Substitutions in an antibody Fv against a WGR domain-containing protein

The target was a WGR domain-containing protein from Alcaligenaceae.

Target sequence, possibly a single domain: METRTVNGFRVRCAVAADGDRKYRVQVWTRKIGVNAPEKCWTMAGARTFNSQDEAERNCRQLFQGIRGVRYNGEPEYSHN

Starting Fv, with heavy (HC) and light (LC) chains each numbered sequentially: VH: QVQLQESGPGLVKPSQTLSLTCSFSGFSLSTSDMGVGWIRQPSGKGLEWLAYIYYEDDKSYNPSLKSRLTISKDTSKNQVSLKITSVTAADTAVYFCARNYDDLFDYWGQGTLVTVSS VL: DIQMTQSTSSLSASVGDRVTITCRASQRINSFVAWYQQKPGKAVKLLIYSANKLQSGVPSRFSGSGSGTDYTLTISSLQQEDFATYFCQQFFNTPFTFGQGTKLEIK

All structures and binding changes were computed, and none was checked by experiment.

The first mutant changed N to R at LC position 93, in CDR-L3, and its predicted affinity fell relative to the starting design. The asparagine had hydrogen-bonded to the backbone of target N7. The mutant could not be placed reliably, so one can only infer that the long, charged arginine was a poor substitute for a short amide.

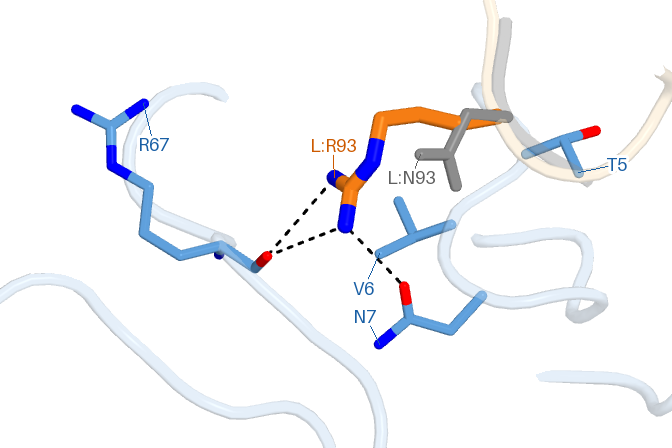
N to R at LC 93 near target N7, with the old side chain gray, the new one orange and target residues blue. Each close-up shows one of several predicted models, with close polar atoms joined by dashes; the description keeps to bonds found in a majority of the models.

Once D to H at HC position 58, S to Y at HC position 60 and F to S at LC position 91 were made, the binder was expected to grip far more loosely than the current lead, still the starting design. Both HC residues, in CDR-H2, had rested against target T3, with the serine also hydrogen-bonding to its backbone, while LC F91 had covered target I32. No dependable structure emerged, and the loss could not be assigned to any one substitution.

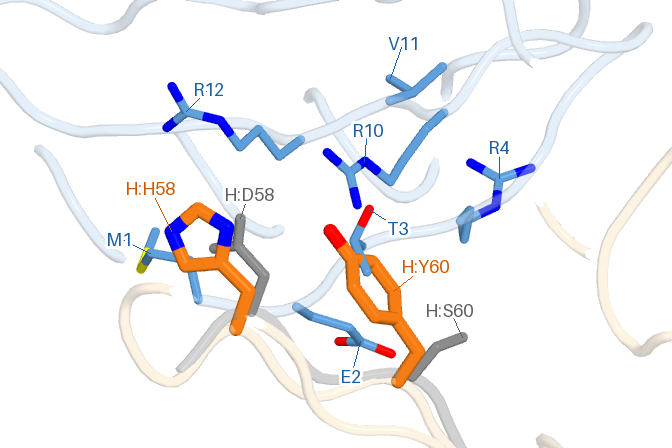
D to H at HC 58 and S to Y at HC 60, overlaid on the earlier pose near target T3.

With F to Y at LC position 32, in CDR-L1, the mutant likely ranked alongside the current lead. Phenylalanine had touched target G8 and I32, whereas tyrosine kept only the G8 contact, suggesting some tolerance here. The substitution was not kept.

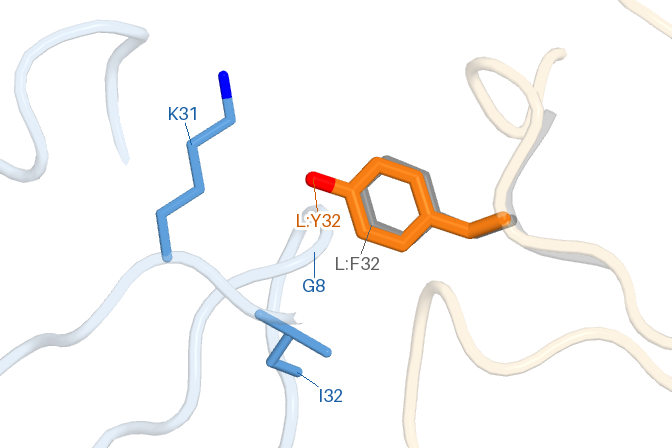
F to Y at LC 32 beside target G8 and I32.

When the binder took on D to L at HC position 103 and F to W at LC position 92, the predicted result was a large loss of binding. HC D103, in CDR-H3, had lain against target I32, and LC F92 had met target N7 and G8 through packing and backbone hydrogen bonds. Lost charge or added bulk could have been responsible, but there was no trustworthy pose to consult.

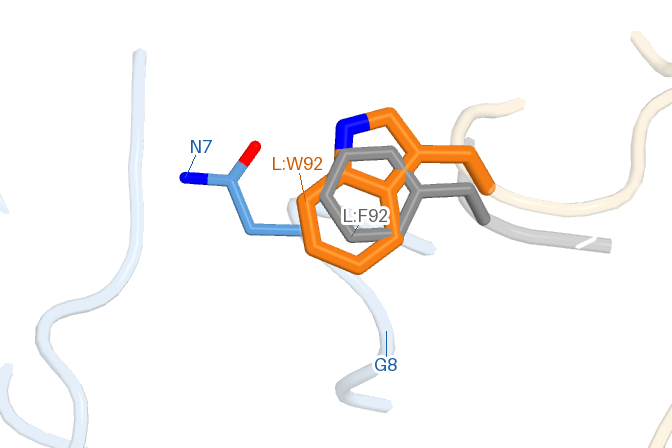
F to W at LC 92 beside target N7 and G8.

The computed consequence of S to D at HC position 32 with D to G at HC position 102 was weakened binding. The backbone of HC S32 had hydrogen-bonded to target R10. HC D102 had formed a salt bridge with target R30 and fitted against the target's I32 to V34 loop. Glycine may have left that loop unsupported, although the mutant's placement was uncertain and neither substitution was tried alone.

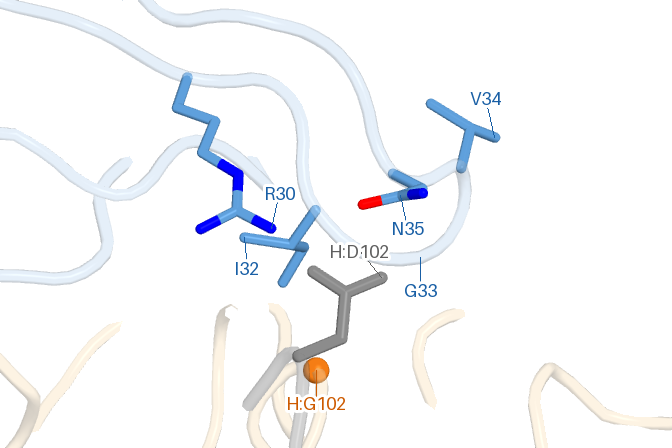
D to G at HC 102, overlaid on the earlier pose near target R30 and I32 to N35.

Against the target, D to L at HC position 33, in CDR-H1, made for a better predicted binder. Aspartate had only grazed target R30 and N35, while leucine packed against both. Arginine has a hydrocarbon stem beneath its charged tip, which may explain why a nonpolar neighbor served better than a poorly engaged acid. This mutant became the current lead.

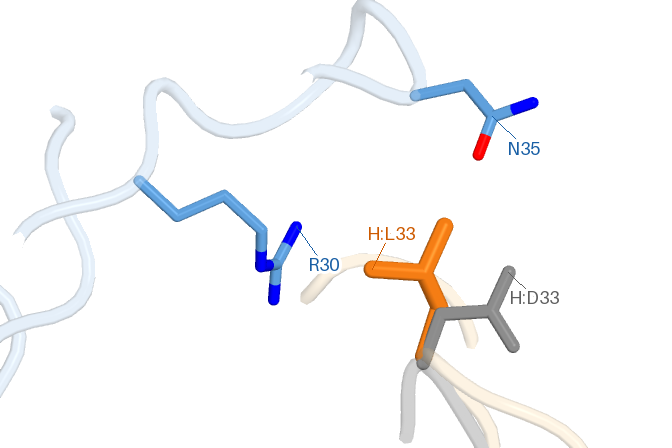
D to L at HC 33 beside target R30 and N35.

For the mutant with T to G at LC position 94, predicted affinity fell relative to the current lead. Glycine preserved the backbone pairing with target T5 but gave up threonine's packing and side-chain hydrogen bond there. A new salt bridge between HC D103 and target R10 apparently did not compensate.

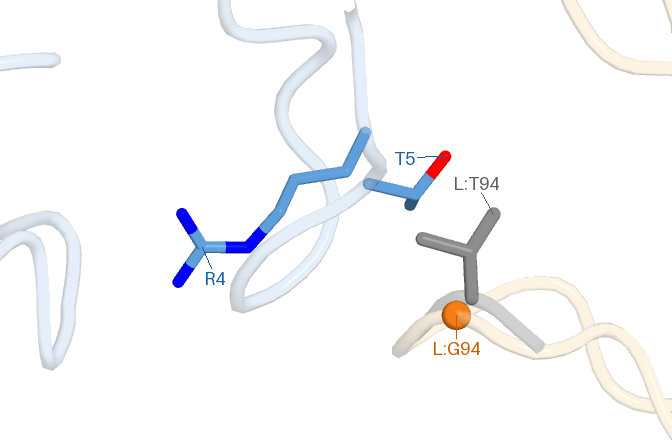
T to G at LC 94 beside target R4 and T5.

Once F to W was made at LC position 91, the binder was expected to hold about as tightly as the current lead. The larger ring stayed on target I32 and also reached G33, but the added contact brought no evident benefit, and phenylalanine was retained.

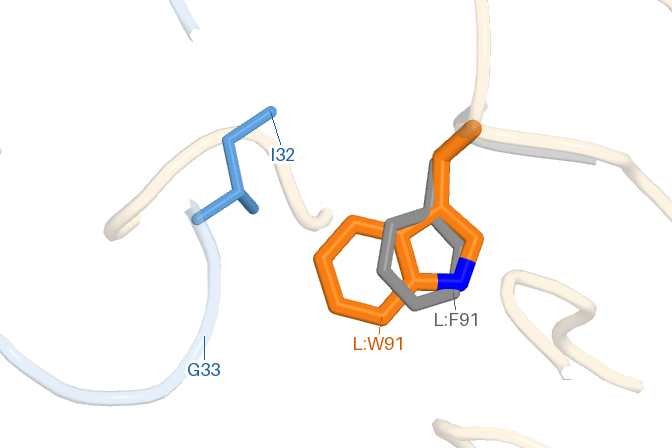
F to W at LC 91 beside target I32 and G33.

With D to Q at HC position 102 and F to Y at LC position 92, the mutant was predicted to rank far below the current lead. Tyrosine preserved the contacts with target N7 and G8. Glutamine lost the salt bridge to target R30 and the hydrogen bonds to the backbone of target G33, V34 and N35, and merely brushed that loop. This pointed to a poor fit for the longer side chain, without excluding a cost from the tyrosine.

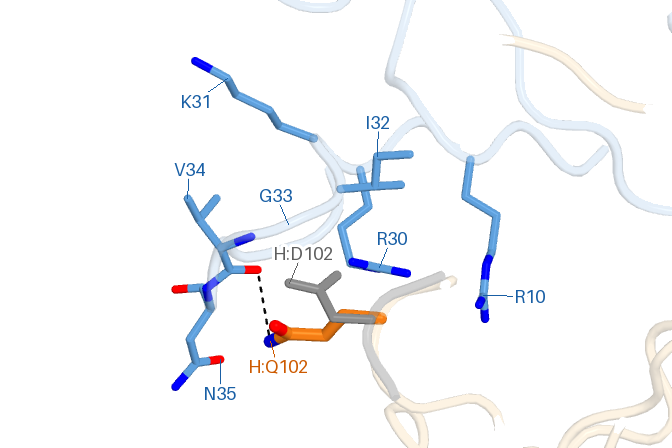
D to Q at HC 102 near target R30 and I32 to N35.

When the binder took on S to R at HC position 32 and E to R at HC position 56, the modelled result was improved binding. Neither old residue had held a steady target contact in the current lead. HC R32 hydrogen-bonded to target N35 and the backbone of A36. HC R56 formed a salt bridge with target E38 and lay against target R12 despite their like charges. Arginine's reach probably helped, though the individual contributions were unknown. Meanwhile, HC Y52 shifted from target T3 to R10, and HC D103 gained a salt bridge with target R10. Both substitutions were carried forward.

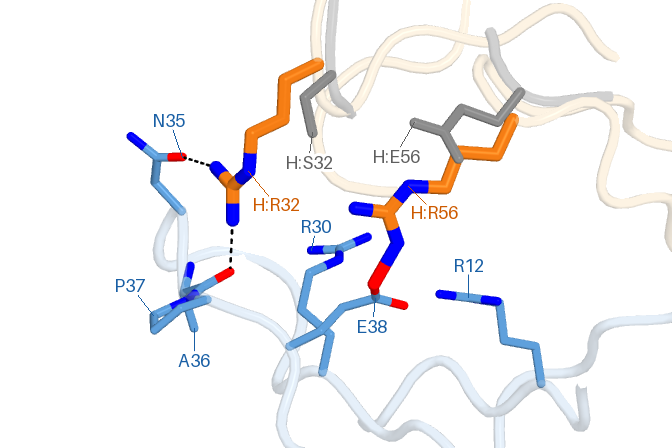
S to R at HC 32 and E to R at HC 56 near target R12, N35, A36 and E38.

The predicted consequence of D to S at HC position 103 was weaker binding. Aspartate had bridged target R10 and R30 while touching I32. The mutant adopted a different pose, with serine meeting target N72 instead, which suggested that the negative charge had helped anchor the binder between the arginines.

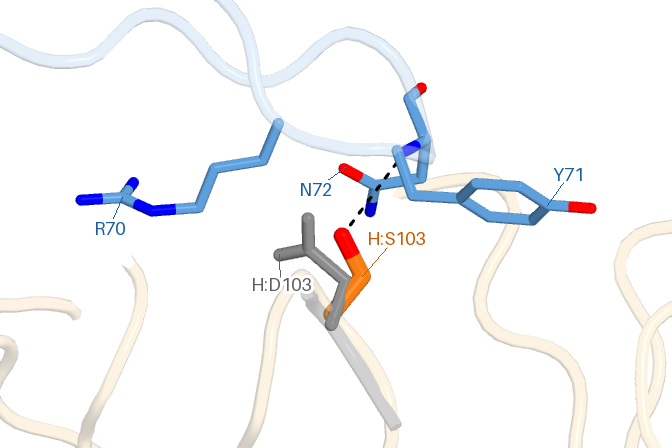
D to S at HC 103 near target R70, Y71 and N72, with the earlier binder overlaid on the new pose.

Changing F to L at LC position 96 made for a worse predicted binder. The ring had rested on target T5, whereas leucine made no lasting contact, probably because it fell short.

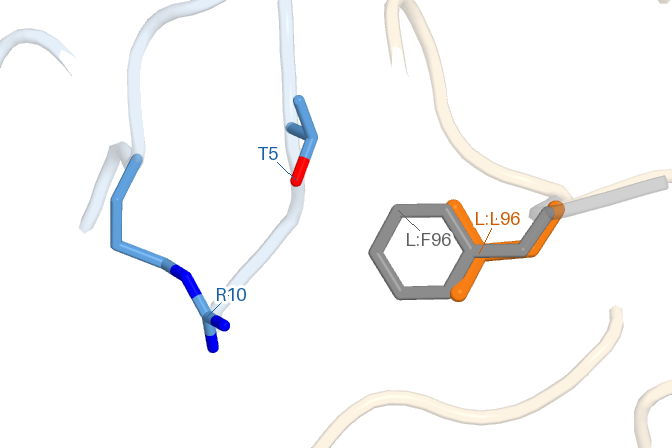
F to L at LC 96 near target T5 and R10.

For the mutant with Y to W at HC position 54, K to N at HC position 59 and F to L at LC position 32, computed affinity rose. Tryptophan stayed against target R10 but lost tyrosine's hydrogen bond to target R30. Asparagine kept the backbone pairing with target M1 and T3, with added hydrogen bonding from its backbone to T3. Leucine held target I32 but released G8. These contacts did not clearly explain the gain. All three substitutions entered the current lead.

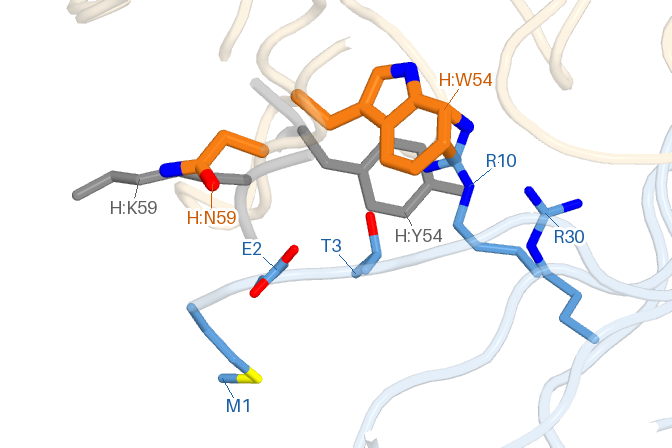
Y to W at HC 54 and K to N at HC 59 near target M1, T3, R10 and R30.

Once W to D was made at HC position 54, the binder was expected to grip more tightly than the current lead. Ring packing on target R10 gave way to a salt bridge, suggesting that this arginine was better met by an opposite charge. HC D58 also gained contact with target M1, and HC D103 hydrogen-bonded to target T5. The substitution was kept.

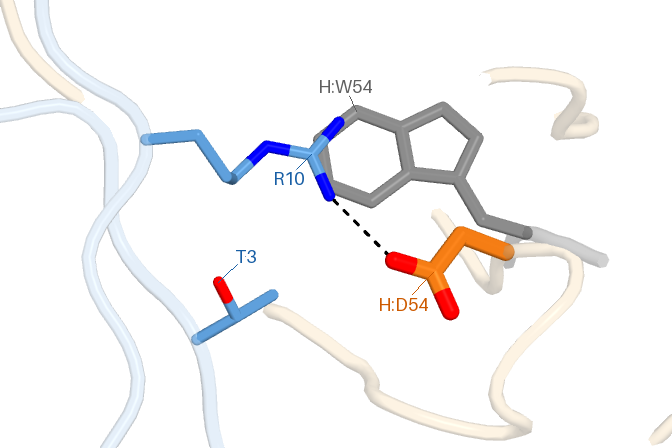
W to D at HC 54 near target T3 and R10.

With D to S at HC position 103 and F to W at LC position 96, the mutant was predicted to rank far below the current lead. Serine still touched target I32 but lost the salt bridges to R10 and R30 and the hydrogen bond to T5. Tryptophan lay on target R10 rather than T5. HC Y52 and D54 also lost their polar links to target R10, and HC S60 its packing on target T3. Serine had already been unfavorable alone, while tryptophan's share remained uncertain.

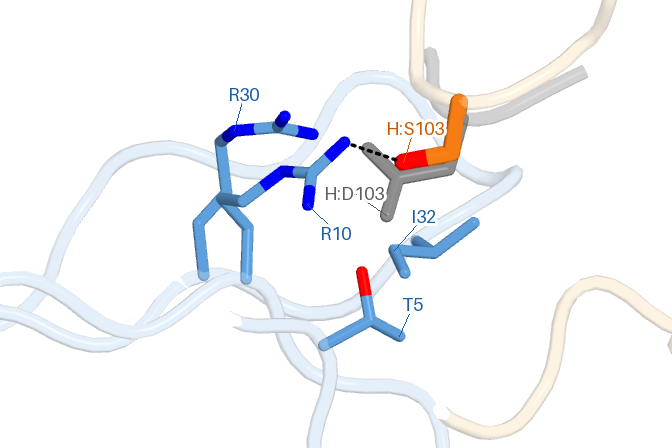
D to S at HC 103 among target T5, R10, R30 and I32.

When the binder took on D to N at HC position 102, the predicted result was essentially unchanged binding. Asparagine only skimmed target R30 and V34, giving up aspartate's salt bridge and loop hydrogen bonds. HC R32, L33 and D54 also lost links to target A36, N35 and R10, respectively. The contacts did not explain this tolerance, but charge at HC 102 seemed dispensable in this background. Aspartate was retained.

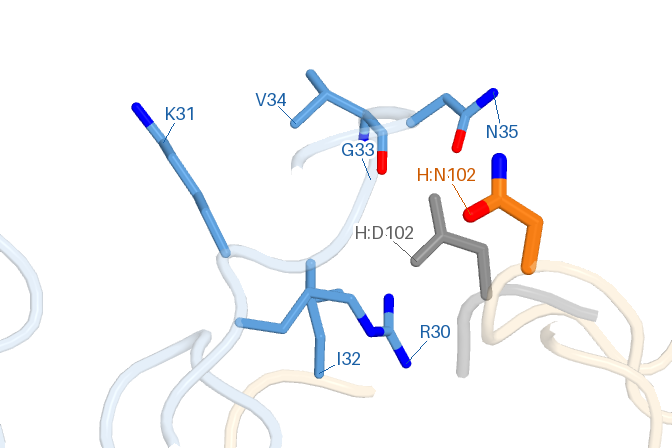
D to N at HC 102 near target R30 to N35.

The best design overall was the mutant that introduced HC D54, and it was predicted to bind far better than the start. It carried HC R32, L33, D54, R56 and N59, together with LC L32.

Final sequence: VH: QVQLQESGPGLVKPSQTLSLTCSFSGFSLSTRLMGVGWIRQPSGKGLEWLAYIDYRDDNSYNPSLKSRLTISKDTSKNQVSLKITSVTAADTAVYFCARNYDDLFDYWGQGTLVTVSS VL: DIQMTQSTSSLSASVGDRVTITCRASQRINSLVAWYQQKPGKAVKLLIYSANKLQSGVPSRFSGSGSGTDYTLTISSLQQEDFATYFCQQFFNTPFTFGQGTKLEIK

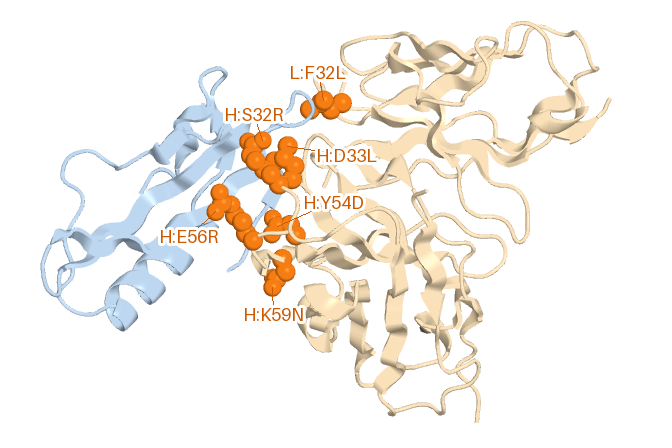
The final complex, with the target pale blue, the binder pale orange and side chains that differ from the start as orange spheres.

Taken together, the predictions favored acids at HC 54 and 103, facing target R10 and, for HC 103, also R30. They favored leucine at HC 33 against target R30 and N35 and, tested only as a pair, arginines at HC 32 and 56 reaching the target's N35 to E38 loop. Backbone pairing from HC 59, LC 92 and LC 94 held the target's N-terminal stretch, supported by threonine at LC 94 and phenylalanine at LC 96 against target T5. Either phenylalanine or tryptophan suited LC 91 over target I32, and a short aspartate or asparagine suited HC 102.

The predictions disfavored serine at HC 103, arginine at LC 93 and the smaller side chains tried at LC 94 and 96. Glycine or glutamine at HC 102, and the replacements at HC 58, HC 60 and LC 92, appeared only in losing combinations, so the case for avoiding each was less direct.